# Fitting an antibody to a heavy-metal-associated domain

The surface this antibody Fv covers centres on a short loop, bearing a valine and a cysteine, that runs into a helix. Around it lie a more polar loop, parts of several strands and a piece of another helix. The target is a heavy-metal-associated domain-containing protein from Verrucomicrobium.

Target sequence: MKRFAQSLSLLLAAASLPLLGADPVAKGTEYTATVSGIVCASCKAHVTEALKKLPGVTAVEVTKGAEANTQKVTFAASTDTLTKQDAVNALGESASQYQILSLDKTAK

Starting antibody: VH: QVQLQQSGTELMRPGASVKISCKAFGYTFTDYAMNWMKQRPGQGLDWIGYIFTNTGRTTNNRKFKGKATLTVDRSSSTAYMELSSLTSEDSAVYYCARFDYDDLSFDYWGQGTLVTVSA VL: DIVLTQSPTYLAVSLGQRATISCRASESLLFQDDNYLHWYQQKPGQPPKLLIYRASNLESGIPARFSGSGSRTDFTLTINPVETDDVATYYCQQSYKPPSTFGSGTKLEIK

The predicted pose of the binder on its target:
Amino acid sequence: MKRFAQSLSLLLAAASLPLLGADPVAKGTEYTATVSGIVCASCKAHVTEALKKLPGVTAVEVTKGAEANTQKVTFAASTDTLTKQDAVNALGESASQYQILSLDKTAK
Amino acid sequence: QVQLQQSGTELMRPGASVKISCKAFGYTFTDYAMNWMKQRPGQGLDWIGYIFTNTGRTTNNRKFKGKATLTVDRSSSTAYMELSSLTSEDSAVYYCARFDYDDLSFDYWGQGTLVTVSA
Amino acid sequence: DIVLTQSPTYLAVSLGQRATISCRASESLLFQDDNYLHWYQQKPGQPPKLLIYRASNLESGIPARFSGSGSRTDFTLTINPVETDDVATYYCQQSYKPPSTFGSGTKLEIK
């Protein structure tokens, strides 16, 4: 009883935000990049930090790619106009090591 | 049933070049980078470099720059390493190894190729 | 370059006993929740074989008597119990950053 009352109190105190768990609203447009050249742990770190420079990107996930010698890099950005070249530009000097092969919006 | 089969023993003279092969079986050759290692008798392992089997791009350990050249023939699922300007310091067993992109480990190795350089 | 220091260089263990092999890295190998340190077994006349990946994960087909532990810079391979089939040299290897490097090896013998 007391736990439920306190939980309801917290929800009412946060009246300006959406309901937790009832609205998994994407924090932007989700993208999937296919990247090659991620062959070390520090490589993952470099790509992750570079892509966080894109508008509204706070989390980047690197998983095994479907294509040969590639990784799947997923993230959400605050704009729906990102291009492959934007991702290449975000890599900067790292683009000589990590090649962006494609960038696609994830279907909603 | 993943297997990497390397070419046989090479008996070489100083100053020559040798090309070692590594043929892949049991998996899609272009899905994994190929790595090469050197092991001198009674000594540890040195990483030589890797080649992306789908693009042919390479990265070599600085220690082997100008010594080792990595190539692939995708049609035969075969990776190659050429060692140039051989000296006695190049006498070793050379291994190819497949790279696991998930774990970042070398999950399958070839049987090794002995190269002996003698006058 | 990341240096991996293994100890001991030689290890003699009785059958059925515990063997403990140490690998110390000159830099942390931790990225997020994973340590990019791997263990290989090399028997005479054979190529290295992957035993443990990312410090503590047992490779498929490797007996459960092999285990790995440690984090950041200090790692341990444990063999318990030691069997005759375990006579080999053991190497640690890092894939944290290029160039990939190996420890100098630990030769396990049965006394």
């Amino acid at each position: 009883m007391k736990r439920f009352a306190q939980s309801l109190s917290l929800l009412l105190a946060a009246a300006s935000l959406p309901l937790l768990g009832a609205d998994p609203v994407a924090k932007g447009t989700e993208y999937t990049a296919t990247v090659s050249g991620i062959v070390c742990a520090s490589c993952k770190a470099h790509v992750t930090e570079a892509l966080k420079k894109l508008p509204g990107v706070t989390a980047v996930e690197v998983t095994k790619g479907a294509e040969a010698n590639t990784q799947k890099v997923t993230f959400a950005a605050s704009t729906d106009t990102l291009t492959k070249q934007d991702a290449v530009n975000a890599l900067g000097e790292s683009a000589s090591q990590y090649q962006i092969l494609s960038l696609d919006k994830t279907a909603k | 049933q993943v297997q990497l089969q390397q070419s046989g023993t090479e008996l070489m003279r100083p100053g020559a070049s040798v090309k070692i092969s590594c043929k892949a079986f049991g998996y899609t050759f272009t899905d994994y980078a190929m790595n090469w290692m050197k092991q001198r008798p009674g000594q540890g392992l040195d990483w030589i470099g890797y080649i992306f089997t789908n693009t042919g791009r390479t990265t070599n350990n600085r220690k082997f720059k100008g010594k080792a050249t990595l190539t692939v023939d995708r049609s035969s699922s075969t990776a190659y390493m050429e060692l140039s300007s051989l000296t006695s310091e190049d006498s070793a067993v050379y291994y190819c190894a497949r790279f696991d992109y998930d774990d970042l480990s070398f999950d399958y190795w070839g049987q090794g190729t002995l190269v002996t350089v003698s006058a | 370059d990341i240096v991996l220091t293994q100890s001991p260089t030689y290890l003699a263990v009785s059958l059925g006993q515990r063997a403990t092999i140490s690998c110390r890295a000159s830099e942390s190998l931790l990225f997020q929740d994973d340590n990019y340190l791997h263990w290989y077994q090399q028997k005479p006349g054979q190529p290295p074989k992957l035993l443990i990946y990312r410090a503590s994960n047992l490779e498929s087909g490797i007996p459960a008597r092999f285990s790995g532990s440690g984090s950041r810079t200090d790692f341990t391979l444990t063999i318990n119990p030691v069997e005759t089939d375990d006579v080999a040299t053991y190497y640690c290897q890092q894939s944290y950053k290029p160039p990939s490097t190996f420890g100098s090896g630990t030769k396990l013998e049965i006394k």

All structures and binding outcomes here come from computation, and none from measurement. Numbering runs sequentially along each chain, without an antibody scheme. Each variant is built on and compared with the template, the best design so far, and its replacements carry forward only if it becomes the new template.

## 1. Heavy-chain N54Y+R57E

What happens with heavy-chain N54Y+R57E? Predicted affinity is lower. In the template, N54 hydrogen-bonds to target N69, and R57 to the backbone of target S96. The variant has no reliable pose, but tyrosine may be too bulky, and glutamate cannot donate a hydrogen bond as arginine does.

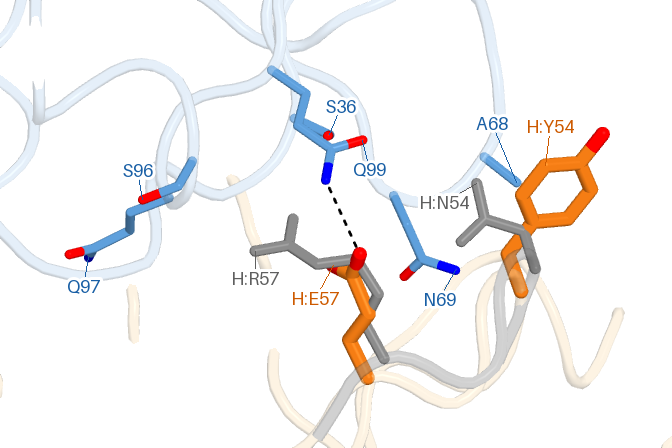
Heavy-chain N54Y+R57E near target N69 and S96, with old side chains gray, new ones orange and target residues blue. Each close-up shows one of several predicted models, with close polar atoms joined by dashes; only those that persist from model to model count as bonds in the text.

## 2. Heavy-chain D31E+Y101K

How does heavy-chain D31E+Y101K fare? It is predicted to bind more tightly and becomes the template. E31 rests against target A68, as aspartate did. Y101 lay against target V39 and hydrogen-bonded to N69; lysine instead bonds to the backbone of target G65 and T70, while its own backbone bonds to target Q71. These gains plausibly outweigh the losses, which include the bond from heavy-chain T30 to target N69.

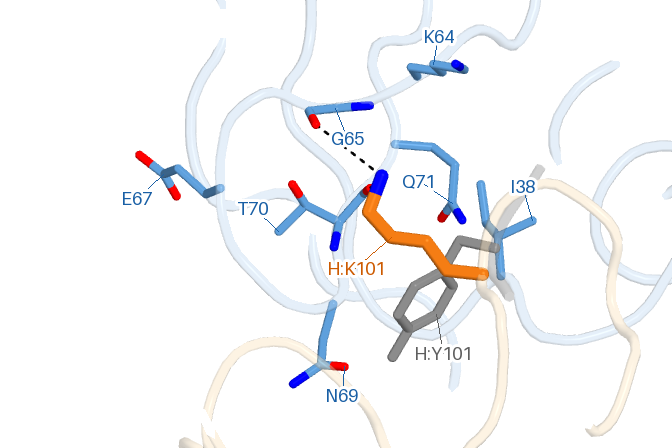
Heavy-chain Y101K beside target G65, N69, T70 and Q71.

## 3. Heavy-chain E31R+N54H

Does heavy-chain E31R+N54H suit the polar loop? The pair is predicted to diminish binding. R31 adds a hydrogen bond to the backbone of target A66. H54 keeps asparagine's bond to target N69 but loses the one to the A68 backbone. That loss may matter, though the contacts give no clear explanation.

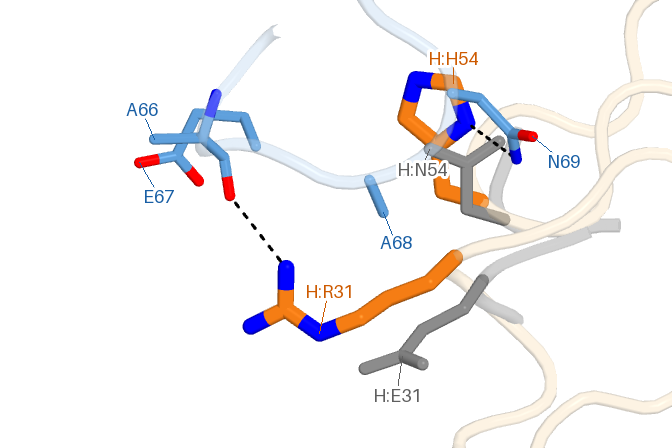
Heavy-chain E31R+N54H along target A66 to N69.

## 4. Heavy-chain Y32L + light-chain S95F

What about heavy-chain Y32L with light-chain S95F? This variant is predicted to bind far worse, and its placement is uncertain. Y32 only grazes target N69, whereas S95 makes a backbone hydrogen bond with target A41. Phenylalanine has the same backbone groups, but its ring might prevent so close an approach.

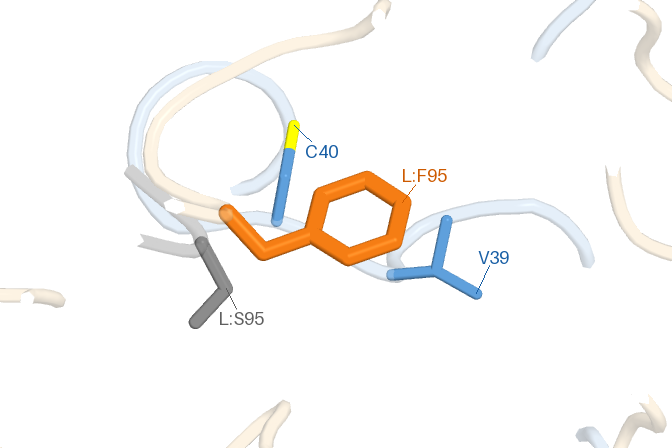
Light-chain S95F near target V39 and C40.

## 5. Heavy-chain F99A+L104M + light-chain K97S

Where does heavy-chain F99A+L104M with light-chain K97S lead? To much lower predicted affinity, with no dependable pose. F99 and L104 both cover target V39, and L104 also meets target C40, while K97 is marginal. Shrinking F99 probably strips hydrophobic cover from the valine, though the three effects cannot be separated.

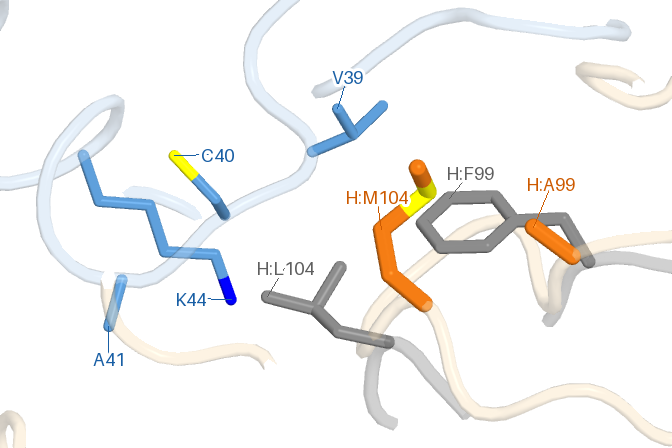
Heavy-chain F99A+L104M around target V39 and C40.

## 6. Light-chain F31Y+Y36L

How does the target helix take to light-chain F31Y+Y36L? The pair is predicted to be very harmful. In the template, F31 lies against target K44 and A45, while Y36 touches target A41 and hydrogen-bonds to K44. Leucine offers neither ring nor hydroxyl, a possible cause, although the new contacts cannot be reliably modelled.

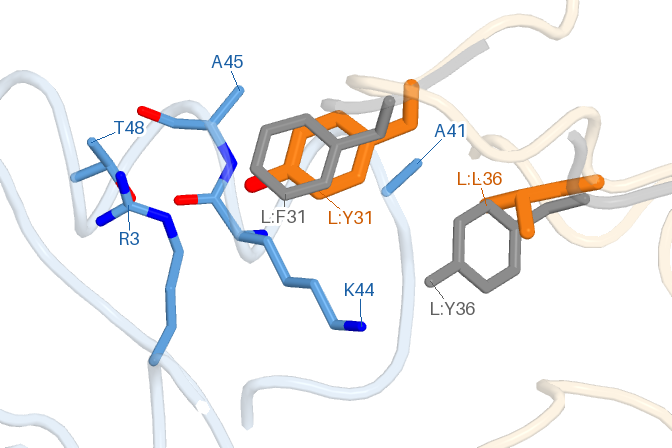
Light-chain F31Y+Y36L beside target A41, K44 and A45.

## 7. Heavy-chain T53N + light-chain Y36F

What if light-chain Y36F keeps the ring, alongside heavy-chain T53N? The variant is predicted to bind far more weakly, and no convincing pose emerges. T53 scarcely reaches target N69, so suspicion falls on the missing Y36 hydroxyl and its bond to target K44. Still, T53N could disturb its own loop.

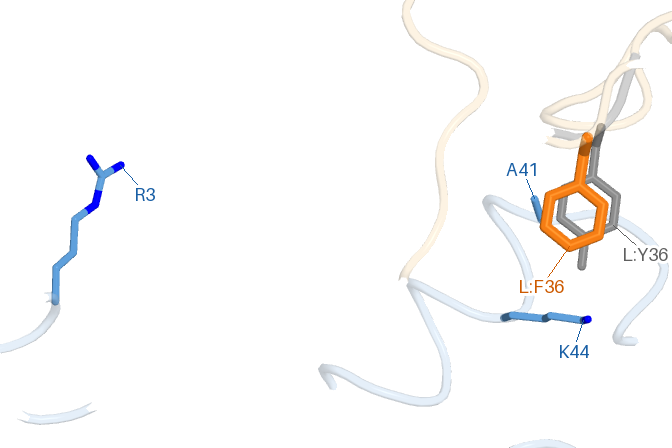
Light-chain Y36F near target A41 and K44.

## 8. Heavy-chain F52W + light-chain F31Y+D34E

What comes of heavy-chain F52W with light-chain F31Y+D34E? Predicted affinity is much lower, and the pose is unresolved. F52 fits against target G37, V39 and N69, where tryptophan may lack room. F31 faces the target helix and D34 has no steady contact; their share in the result is unknown.

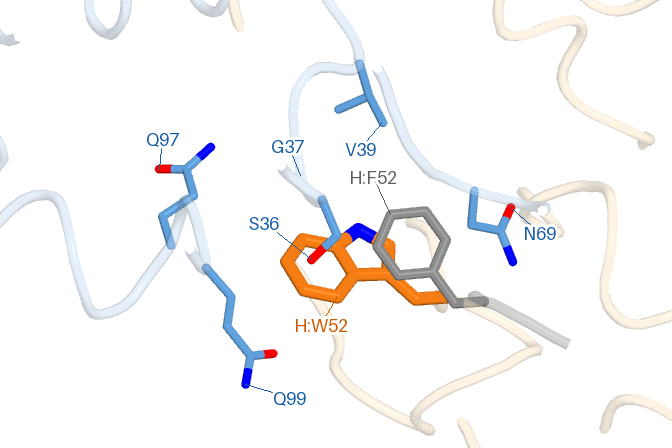
Heavy-chain F52W beside target G37, V39 and N69.

## 9. Heavy-chain R57L + light-chain Q32T

Does heavy-chain R57L with light-chain Q32T help? It is predicted to diminish binding sharply, leaving no trustworthy pose. Q32 only brushes target V60, but R57 bonds to the backbone of target S96 and leans on Q99. Leucine, like glutamate earlier, has no side-chain donor, which suggests that this bond matters.

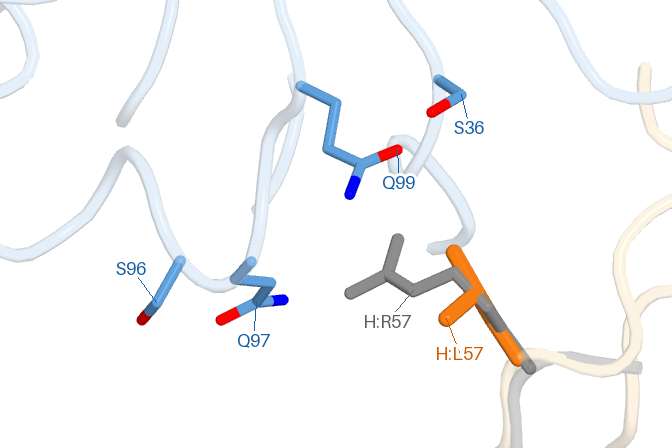
Heavy-chain R57L near target S96 and Q99.

## 10. Heavy-chain Y32A+K101S + light-chain F31L

What do the smaller side chains of heavy-chain Y32A+K101S and light-chain F31L bring? The variant is predicted to bind worse. Position 32 remains peripheral, and L31 touches target A41 and K44 where phenylalanine touched K44 and A45. S101 loses the bonds to target G65, T70 and Q71, probably because serine is too short to anchor across that loop.

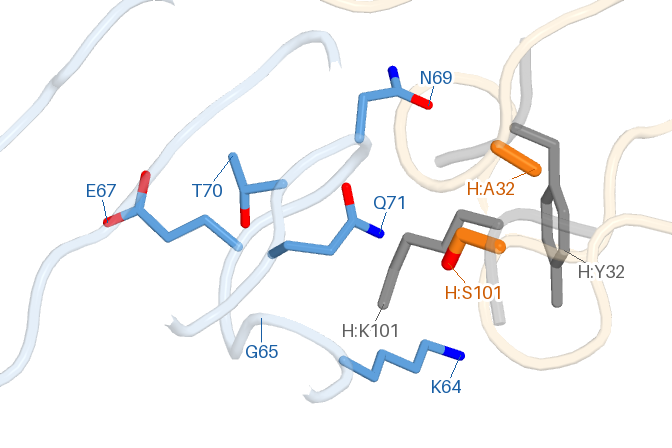
Heavy-chain Y32A+K101S with target G65, N69, T70 and Q71.

## 11. Heavy-chain F52K + light-chain S95N

And heavy-chain F52K with light-chain S95N? The combination is predicted to be strongly harmful and cannot be placed with confidence. Lysine removes the flat ring lying over target G37 and V39 and may put a charge on that nonpolar patch. S95N might also disturb the backbone bond to target A41.

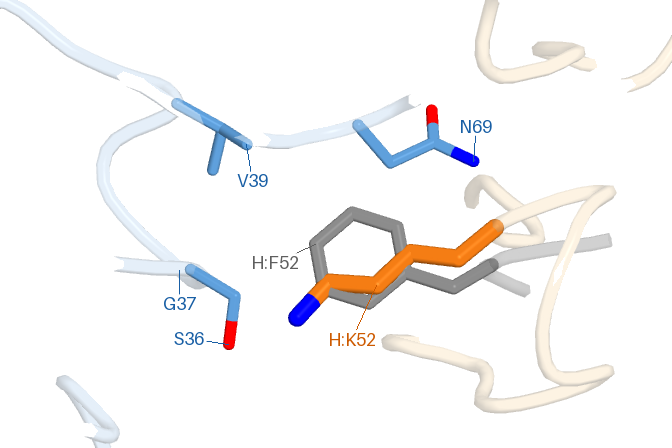
Heavy-chain F52K near target G37, V39 and N69.

## 12. Heavy-chain K101T + light-chain K97Y

How does heavy-chain K101T with light-chain K97Y compare? It is predicted to bind more weakly. Y97 settles against target S42, which lysine hardly met. T101 bonds to target Q71 but misses the backbone of target G65 and T70. As with serine, reach seems to be lacking.

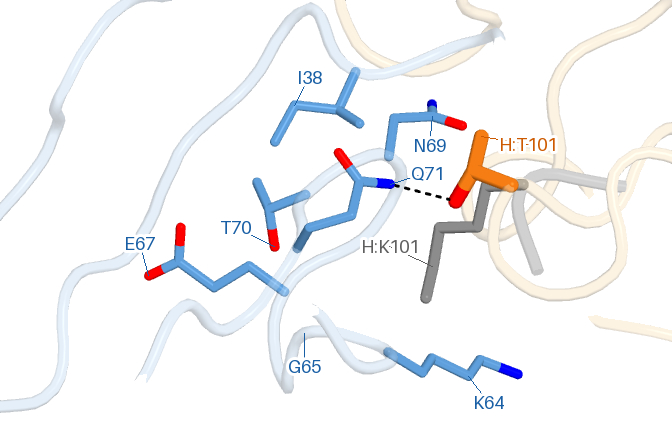
Heavy-chain K101T beside target G65, T70 and Q71.

## 13. Heavy-chain F99Y+L104D + light-chain Y36D

What follows from heavy-chain F99Y+L104D with light-chain Y36D? Predicted affinity is far lower, with no credible pose. The template residues cover target V39, C40 and A41, and every replacement is more polar. Burying aspartates there is probably costly, even with the positive target K44 nearby.

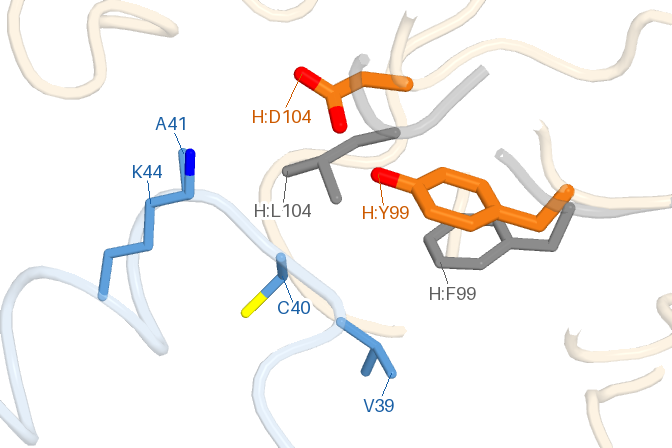
Heavy-chain F99Y+L104D, laid onto the template's pose, near target V39, C40 and K44.

## 14. Heavy-chain L104F + light-chain Q32E

What about heavy-chain L104F with light-chain Q32E? The pair is predicted to boost binding and joins the template. F104 keeps leucine's contacts with target V39 and C40 and extends to I38 and K44, while heavy-chain K101 gains a bond to the target E67 backbone. E32 has no lasting contact, so the broader hydrophobic ring is the likelier contributor, though it is not tested alone.

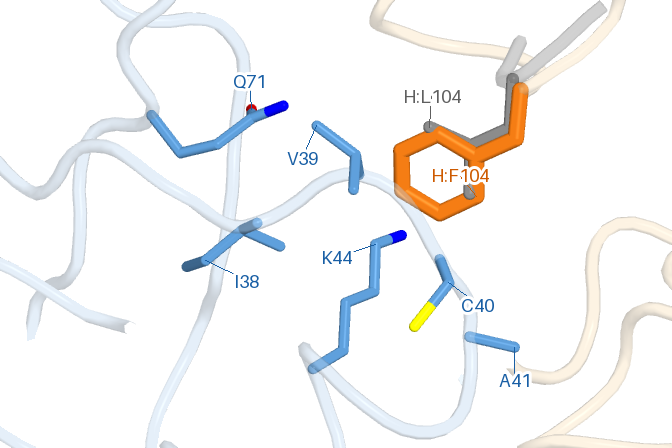
Heavy-chain L104F among target I38, V39, C40 and K44.

## 15. Heavy-chain D102S + light-chain F31Y

Does heavy-chain D102S with light-chain F31Y help? This variant is predicted to bind better and takes over as template. The contacts do not show why: S102 gives up a salt bridge to target K64, heavy-chain F104 loses target I38, and Y31 covers target A41, K44 and A45 as phenylalanine did. The result does suggest that F31Y's companions were the trouble in variants 6 and 8.

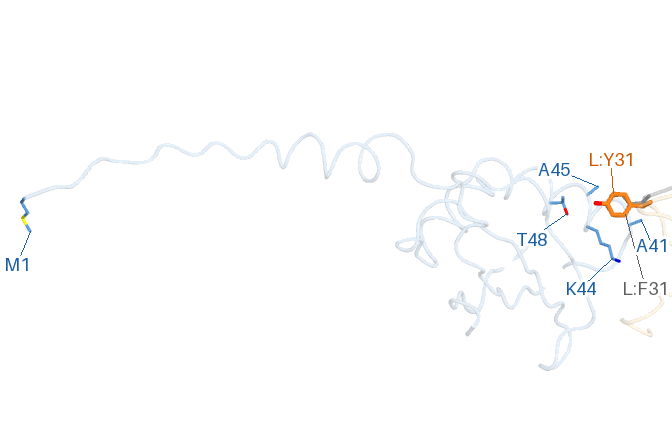
Light-chain F31Y beside target A41, K44 and A45.

## 16. Heavy-chain A33N + light-chain Y96F

What happens with heavy-chain A33N and light-chain Y96F? The variant is predicted to bind much more weakly. Both positions keep their backbone bonds, N33 to target N69 and F96 to target A41 and S42. However, heavy-chain K101 loses its bonds to target T70 and Q71. The larger N33 may nudge the neighbouring antibody loop, but the size of the drop is not well explained.

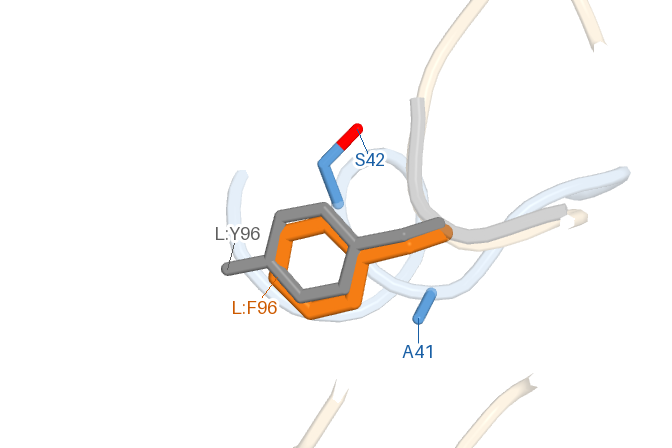
Light-chain Y96F near target A41 and S42, with the template laid onto the variant's pose.

## 17. Heavy-chain K101R + light-chain K97E+P98Q

How does heavy-chain K101R with light-chain K97E+P98Q fare? Predicted affinity is higher, and all three enter the template. R101 preserves lysine's hydrogen bonds and adds contact with target N69, despite the like charge of target K64 nearby. Q98 trades proline's contact with target C40 for a hydrogen bond to target Q97, while light-chain E97 stays marginal. Heavy-chain R57 also gains a bond to target Q99. The richer polar network may explain the gain, but no single replacement can claim it.

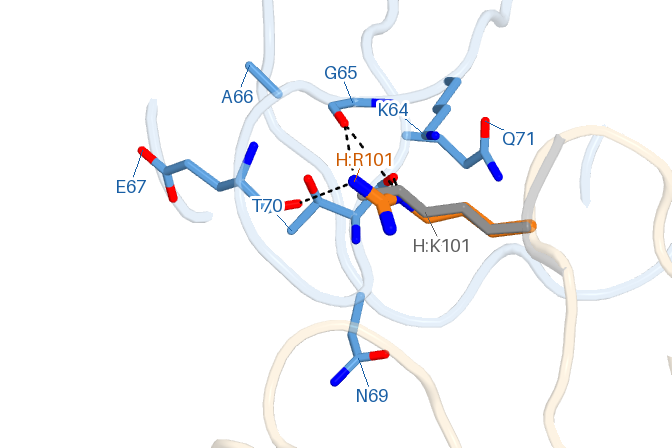
Heavy-chain K101R among target K64, G65, E67, N69 and T70.

## 18. Heavy-chain T53V + light-chain Y31T

What comes of heavy-chain T53V with light-chain Y31T? The pair is predicted to be harmful. Position 53 still only skims target N69, but T31 retains just target A41, losing K44 and A45. Heavy-chain F104 also slips from target K44 towards A41. Threonine appears too small to cover the helix as a ring does.

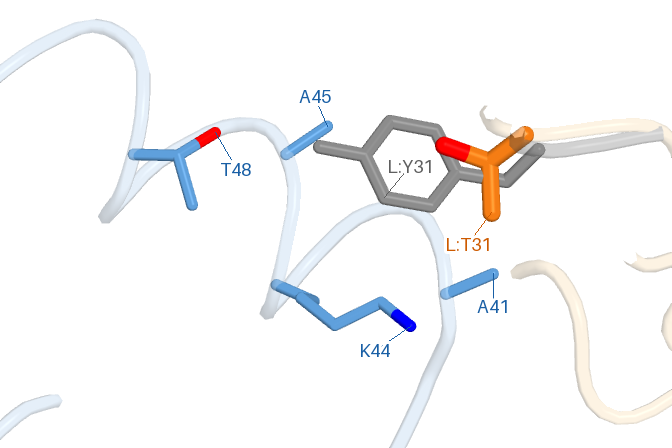
Light-chain Y31T beside target A41, K44 and A45.

## What this target wants

The best design is variant 17, predicted to bind far more tightly than the start, with a confidently modelled interface. It carries heavy-chain D31E+Y101R+D102S+L104F and light-chain F31Y+Q32E+K97E+P98Q.

Final antibody: VH: QVQLQQSGTELMRPGASVKISCKAFGYTFTEYAMNWMKQRPGQGLDWIGYIFTNTGRTTNNRKFKGKATLTVDRSSSTAYMELSSLTSEDSAVYYCARFDRSDFSFDYWGQGTLVTVSA VL: DIVLTQSPTYLAVSLGQRATISCRASESLLYEDDNYLHWYQQKPGQPPKLLIYRASNLESGIPARFSGSGSRTDFTLTINPVETDDVATYYCQQSYEQPSTFGSGTKLEIK

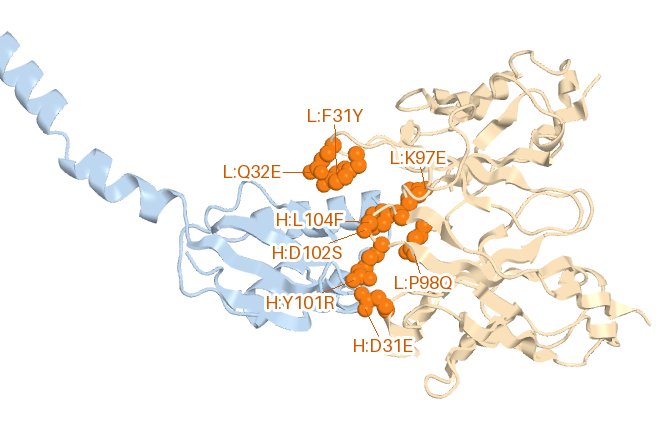
The final complex, with the target pale blue, the antibody pale orange and side chains that differ from the start as orange spheres.

Because replacements always come in groups, preferences at single positions are inferences. The predictions favor aromatic cover around target V39, supplied by heavy-chain Y50, F52, F99 and F104. Along the target helix they favor a ring at light-chain 31, tyrosine at light-chain 36 to bond with target K44, and a close backbone fit at light-chain S95 and Y96.

At the polar edges, they favor side chains that donate hydrogen bonds: a long arginine or lysine at heavy-chain 101 for the target backbone from G65 to T70, asparagine at heavy-chain 54, arginine at heavy-chain 57 and perhaps glutamine at light-chain 98.

They argue against charges or cavities over the hydrophobic centre, short side chains at heavy-chain 101 or light-chain 31, loss of the light-chain Y36 hydroxyl, and added bulk at heavy-chain 33 and 52 or light-chain 95.